User: The target is a bacterial TusA family sulfurtransferase: MSSKDQTDSVKTAPSPSVEAATLVPDVRLDAGLSGCGELTLLIFQAMKQLAPGQTLEVLAYDLAASVDIPAWCRQTRNSLLITDLATRPQRFVIQKQR
The starting binder is this antibody Fv: VH: QVQLQQSRAELARPGASVKMSCKASGYSHDVYLMQWVKQRPGQALEWIGYIFNVDDYAKNNQKFKDKATLTADKSSSTAYMQLSSLTSDDSAVYYCARHDSSSLYWGQGTTLTVSS VL: DIVLTQSPAILSVTPGDSVSLSCRASQSIRNNLHWYQQRSHESPRLLITYASTLQSGIPSRFSGNGSGTDFTLNINSVETEDFGMYFCQQSKSYPYTFGGGTKLEIK
How does it sit on the target?

Reply: All structures and binding effects here are computed, not measured, and may be mistaken. Numbering runs sequentially along each chain.

Heavy Val31 pairs its backbone with target Arg28 and Asp30, while heavy Leu33, Phe52, Val54 and Tyr57 cover a target helix at Leu42, Gln45 and Gln49. Heavy Tyr50 and light Tyr94 and Tyr96 hydrogen-bond to target Glu38. Target Leu33 nestles between heavy His99 and light His34, Leu46, Thr49 and Tyr50. This design is our initial template, the best so far against which a variant is compared.

User: How does heavy Ser102Arg alter the interaction?

Reply: It is predicted to diminish it. This CDR-H3 serine only grazes target Tyr61 and Pro89, and arginine finds no salt bridge, merely brushing target Asp30 and Tyr61. Heavy Val31 also loses its backbone bond to target Asp30, so the longer side chain may disturb its neighbours.

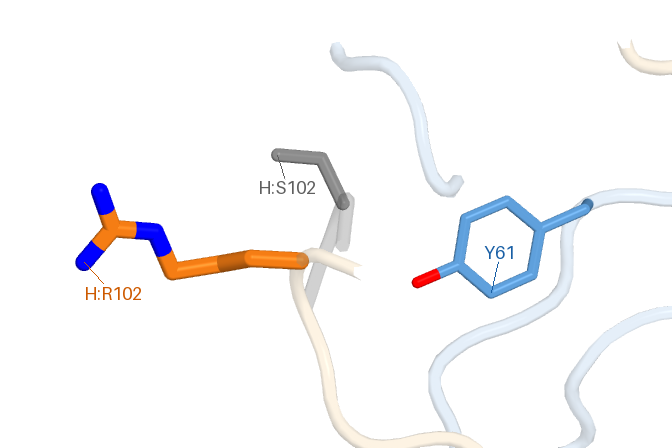
Heavy Ser102Arg beside target Tyr61, with the old side chain gray, the new one orange and target residues blue. Each close-up shows one of several predicted models, with close polar atoms joined by dashes; the text goes by what most predictions agree on, which may be fewer bonds.

User: If the template acquires light Tyr50Asn, which way does binding move?

Reply: Probably nowhere, by the prediction. The CDR-L2 tyrosine lies against target Leu33, Tyr61 and Asp62 and bonds to the target Ser34 backbone, whereas asparagine hardly reaches the target. New contacts, including heavy Tyr57 with target Glu38 and Leu42, may compensate. The template keeps tyrosine.

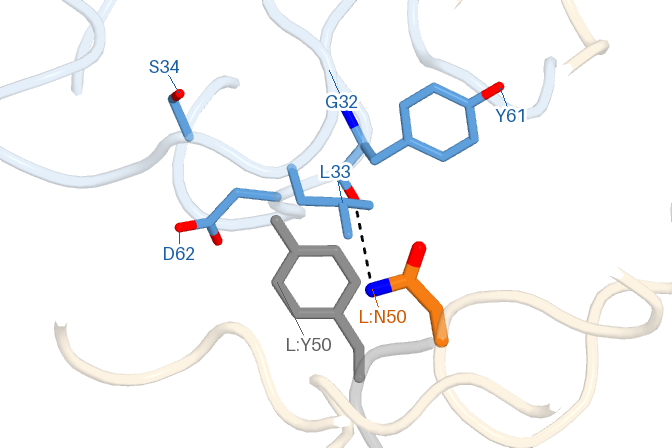
Light Tyr50Asn with target Leu33, Ser34, Tyr61 and Asp62.

User: Tell me what heavy Leu33Gly with light Ser91Leu does to affinity.

Reply: It lowers predicted affinity sharply. Glycine removes the side chain resting on target Leu42, and leucine replaces a small hydroxyl bonded to the target Leu33 backbone. A cavity or crowding could be responsible, but the variant has no reliable modelled pose, and the edits cannot be separated.

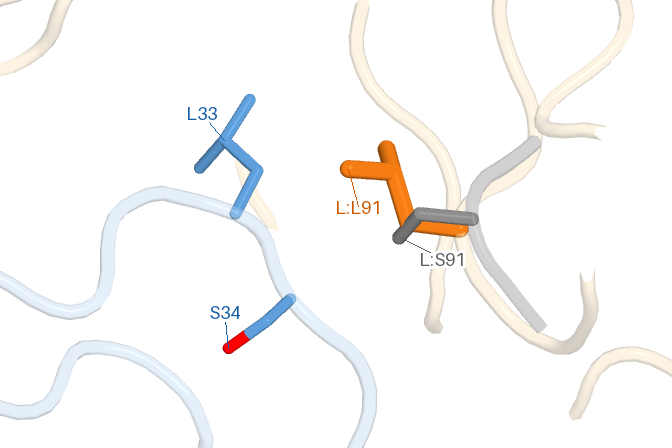
Light Ser91Leu, laid onto the template's pose, with target Leu33 and Ser34.

User: Would heavy Asp100Trp with heavy Ser102Ala bind weaker than the template, or stronger?

Reply: Weaker, according to the prediction. Tryptophan removes a negative charge near target Asp30 but makes little contact itself, while alanine settles against target Pro89. Between them, heavy Ser101 loses its backbone hydrogen bonds to target Asp30 and Tyr61, which may outweigh any electrostatic relief.

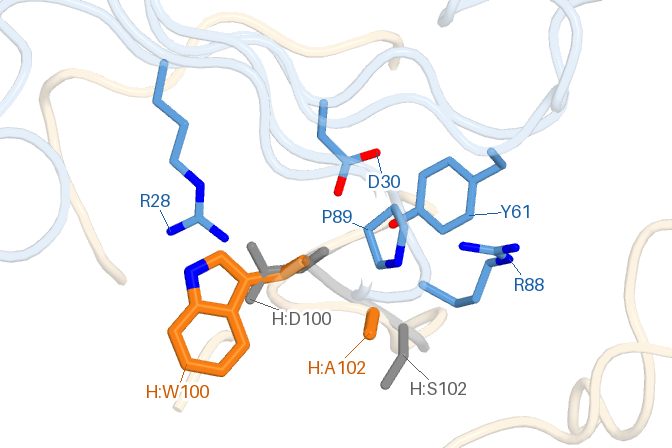
Heavy Asp100Trp and Ser102Ala with target Arg28, Asp30, Tyr61 and Pro89.

User: I'm deciding whether to order heavy Tyr57Asp with light Tyr96Asp. Does it bind better or worse?

Reply: Worse; computed binding drops. Heavy position 57 trades packing on target Gln45 for a hydrogen bond to it. Light position 96 trades a hydrogen bond to target Glu38 for a negative charge beside that glutamate. Repulsion is a plausible cause, though neither edit is tested alone.

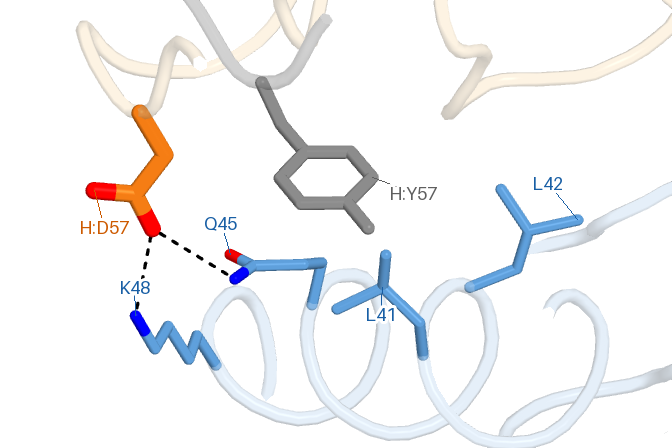
Heavy Tyr57Asp with target Leu41, Leu42, Gln45 and Lys48.

User: Is heavy Val54His harmful or helpful to the complex?

Reply: Harmful, in the prediction. This CDR-H2 valine sits against target Gln49, which histidine only skims, and light Tyr96 loses its bond to target Glu38. A compact, branched side chain may fit this helix surface better.

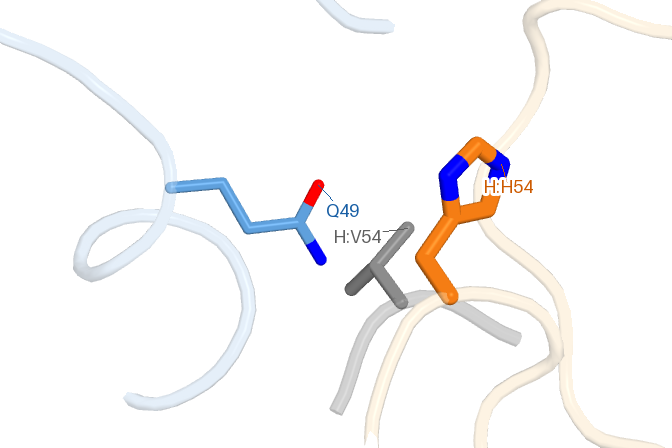
Heavy Val54His beside target Gln49.

User: How does heavy Val54Gly change the interaction?

Reply: The modelled interaction is diminished. Glycine replaces packing on target Gln49 with a backbone hydrogen bond, and salt bridges appear from heavy Asp55 to target Lys48 and heavy Lys59 to target Glu38. These apparently fail to repay the lost packing and the bond between light Tyr96 and target Glu38, which breaks again.

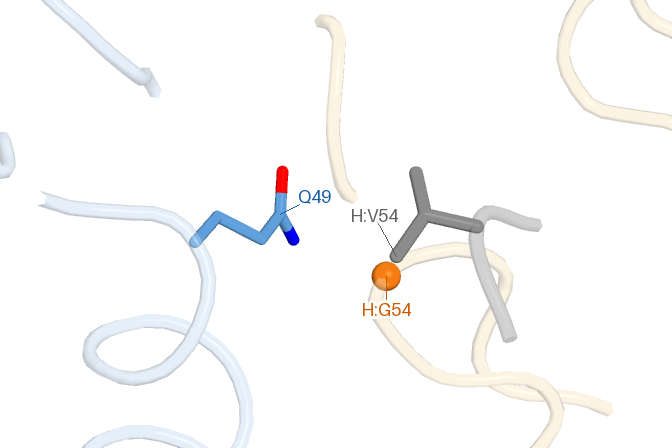
Heavy Val54Gly beside target Gln49.

User: Suppose the template takes heavy Val31Gln and heavy Phe52Leu. Where does binding go?

Reply: Downward, the prediction suggests. Glutamine in CDR-H1 keeps valine's backbone pairing and its contacts with target Leu29 and Ala46, and reaches target Val27, but it brings a polar amide among nonpolar residues. Leucine sits loosely where phenylalanine covers target Leu42 and Gln45. Either could contribute.

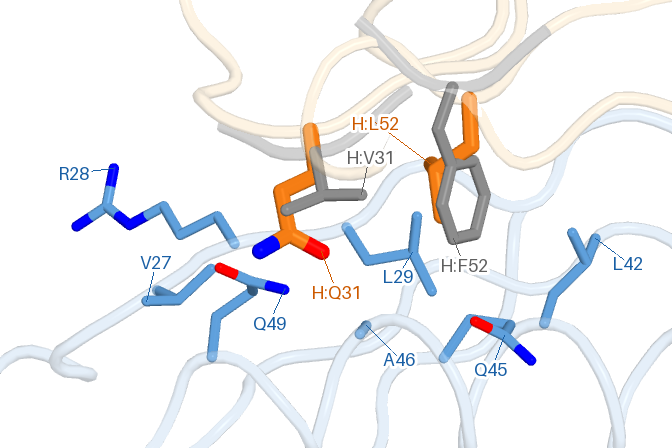
Heavy Val31Gln and Phe52Leu with target Val27, Leu29, Leu42, Gln45 and Ala46.

User: What do heavy Phe52His and light Tyr96Arg together do to affinity?

Reply: They lower it greatly, as computed. Histidine puts a polar ring where phenylalanine meets target Leu42, and arginine replaces a tyrosine bonded to target Glu38. Opposite charges might seem attractive, but no dependable pose emerges, so the contacts cannot explain the drop.

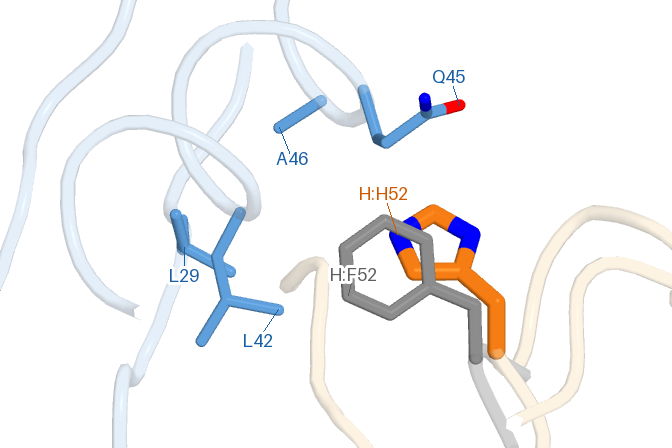
Heavy Phe52His, laid onto the template's pose, with target Leu29, Leu42, Gln45 and Ala46.

User: Would heavy Tyr50Phe with heavy Ser102Phe bind weaker or stronger?

Reply: It is expected to bind more weakly. Without its hydroxyl, heavy position 50 cannot hydrogen-bond to target Glu38 and leans on target Leu42 instead. Heavy Phe102 scarcely meets target Tyr61, and light Tyr50 loses its hold on target Leu33 and Ser34. The missing hydroxyl and the added bulk are both suspects.

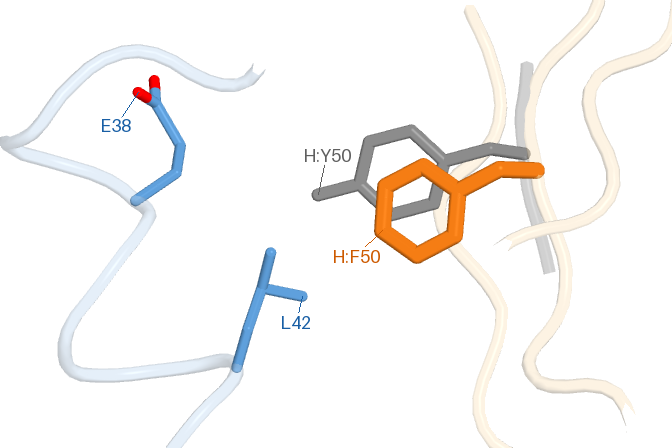
Heavy Tyr50Phe with target Glu38 and Leu42.

User: I'm considering ordering heavy Val31Ile with heavy Phe52Leu. Is binding better or worse?

Reply: Better; predicted binding improves. Isoleucine keeps the backbone pairing and extends valine's packing from target Leu29 and Ala46 to Val27 and Gln49. Leucine here retains contact with target Leu42 and Gln45. The earlier glutamine variant also carries heavy Leu52, so isoleucine outperforms glutamine, probably by matching the nonpolar patch. Leucine's own contribution is unknown. Both edits enter the template.

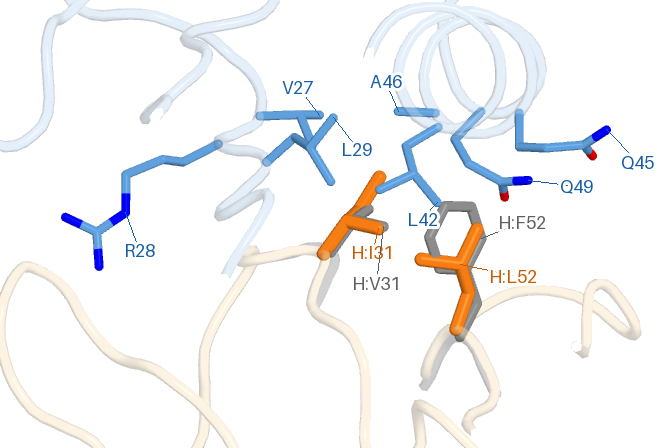
Heavy Val31Ile and Phe52Leu with target Val27, Leu29, Leu42, Gln45, Ala46 and Gln49.

User: Is heavy Asp55Gly with light Asn32Tyr harmful or helpful?

Reply: Helpful, by the prediction. In CDR-L1, asparagine just brushes target Asp62, whereas tyrosine hydrogen-bonds to it and lies across target Gly35 and Cys36. Light Lys92 also reaches target Cys36. Heavy position 55 stays peripheral with either residue. The contacts point toward the tyrosine, although glycine could help through loop shape. Both are carried forward.

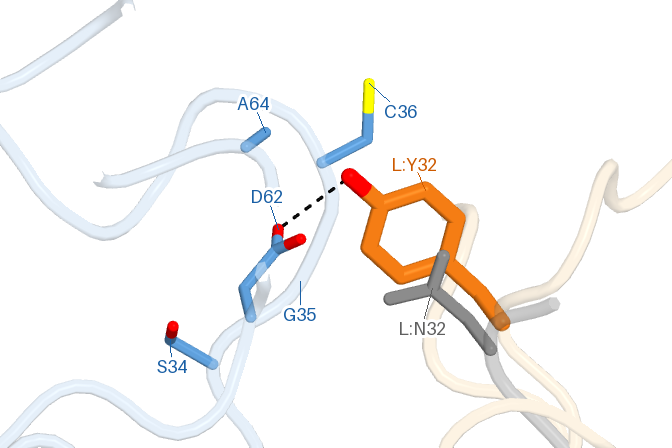
Light Asn32Tyr with target Gly35, Cys36 and Asp62.

User: State how heavy Ile31Phe alters the interaction.

Reply: It diminishes the predicted interaction. Phenylalanine touches the same target residues as isoleucine and keeps the backbone pairing. However, heavy Asp30 loses its packing on target Arg28, and heavy Asp100 loses the salt bridge it now makes there. The ring may be too bulky to fit without shifting its surroundings.

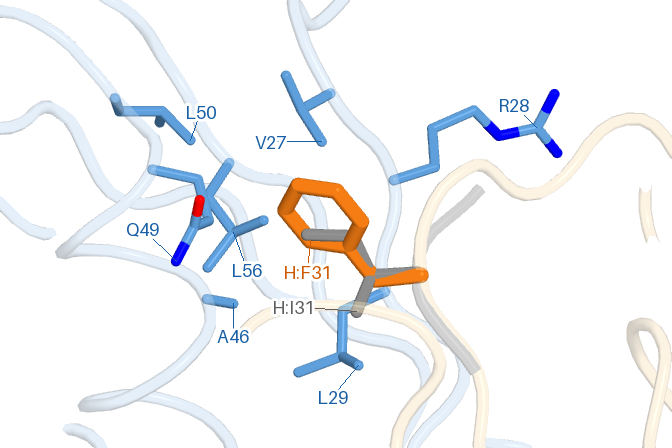
Heavy Ile31Phe with target Val27, Arg28, Leu29, Ala46 and Gln49.

User: If the template gains heavy Asp100Asn, which direction does binding move?

Reply: It stays about flat in the model. Aspartate is attracted to target Arg28 but sits near the like charge of target Asp30. Neutral asparagine gives up both effects and hydrogen-bonds to target Arg28, so gain and loss may cancel. Aspartate stays.

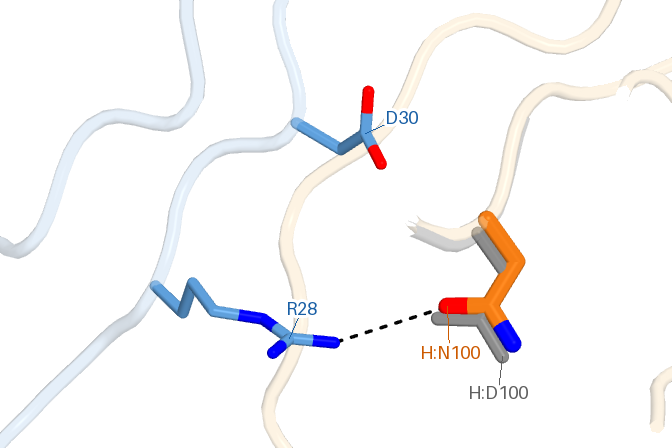
Heavy Asp100Asn with target Arg28 and Asp30.

User: Tell me what heavy Leu33Val with light Tyr32Asn does to affinity.

Reply: It lowers the expected affinity. The shorter valine still contacts target Leu42. Asparagine keeps the hydrogen bond to target Asp62 but uncovers target Gly35 and Cys36, and light Lys92 leaves that cysteine too. This fits the idea that the ring's packing matters, though valine may share the cost.

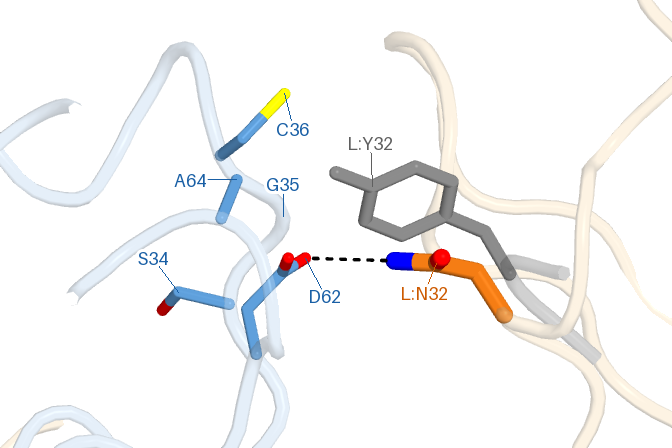
Light Tyr32Asn with target Gly35, Cys36 and Asp62.

User: Would heavy Ile31Asn with heavy Val54His bind weaker than the template, or stronger?

Reply: Weaker, as modelled. Both new side chains hydrogen-bond to target Gln49, and histidine also packs against it this time. Yet asparagine, while keeping the backbone pairing and target Leu29, gives up target Val27 and Ala46. Polar bonds seem a poor exchange for nonpolar contact here, and histidine is also unfavourable alone in the earlier template.

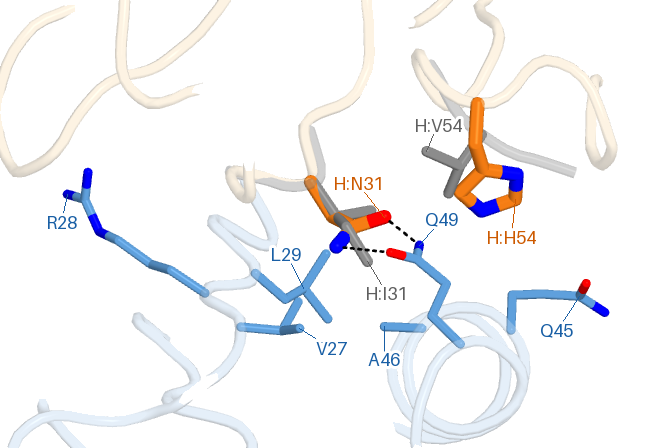
Heavy Ile31Asn and Val54His with target Val27, Leu29, Ala46 and Gln49.

User: I'm weighing an order for heavy Asp30Thr. Does it bind better or worse?

Reply: Better, the prediction indicates. Threonine still rests on target Arg28, although the salt bridges to that arginine from heavy positions 30 and 100 disappear. Heavy His29 gains backbone pairing with target Arg28, and light Ser91 bonds again to the target Leu33 backbone. Threonine favours extended strands, so better backbone alignment may outweigh the lost charge pairs. It joins the template.

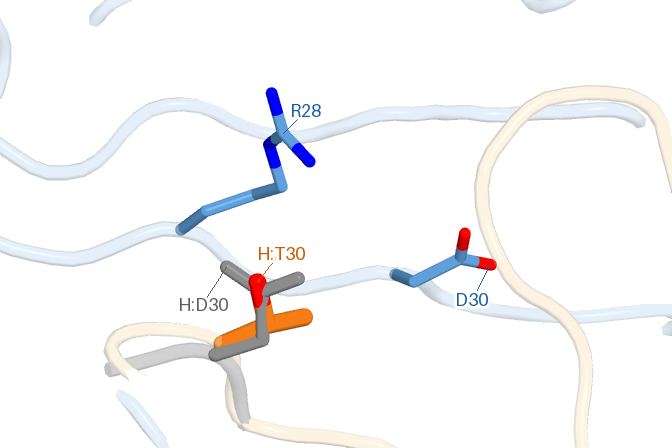
Heavy Asp30Thr with target Arg28 and Asp30.

User: Which design is best overall?

Reply: The one carrying heavy Asp30Thr, Val31Ile, Phe52Leu and Asp55Gly with light Asn32Tyr. It is predicted to bind far better than the start, with a confidently modelled interface: VH: QVQLQQSRAELARPGASVKMSCKASGYSHTIYLMQWVKQRPGQALEWIGYILNVGDYAKNNQKFKDKATLTADKSSSTAYMQLSSLTSDDSAVYYCARHDSSSLYWGQGTTLTVSS VL: DIVLTQSPAILSVTPGDSVSLSCRASQSIRNYLHWYQQRSHESPRLLITYASTLQSGIPSRFSGNGSGTDFTLNINSVETEDFGMYFCQQSKSYPYTFGGGTKLEIK

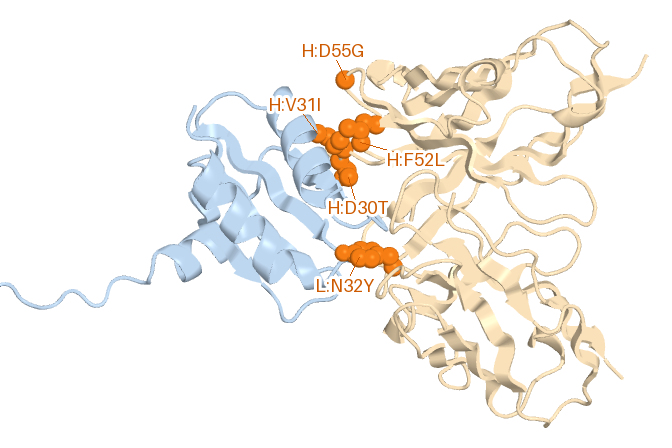
The final complex, with the target pale blue, the binder pale orange and side chains that differ from the start as orange spheres.

User: What does this target want from a binder?

Reply: The predictions favor backbone pairing from heavy positions 29 and 31 to the target strand at Arg28 and Asp30. Heavy position 30 does better with threonine than aspartate, and 31 with a medium, branched, nonpolar side chain such as isoleucine, facing target Val27, Leu29 and Ala46. Along the target helix, the favored design has leucine at heavy 33 and 52, valine at 54 and tyrosine at 57.

Target Glu38 appears to want the tyrosine hydroxyls of heavy 50 and light 94 and 96. The target loop from Leu33 to Cys36 is held by heavy His99 and the light chain, including a small serine at light 91 and an aromatic ring at light 32. Asparagine is tolerated at light 50 and heavy 100.

The predictions argue against phenylalanine or polar side chains at heavy 31, histidine or glycine at heavy 54, and bulk near heavy Ser101, whose backbone bonds to target Asp30 and Tyr61. Charged replacements at light 96 also look risky, though several of these warnings rest on paired edits. On this target, an extra salt bridge or hydrogen bond seems not to justify sacrificing close packing.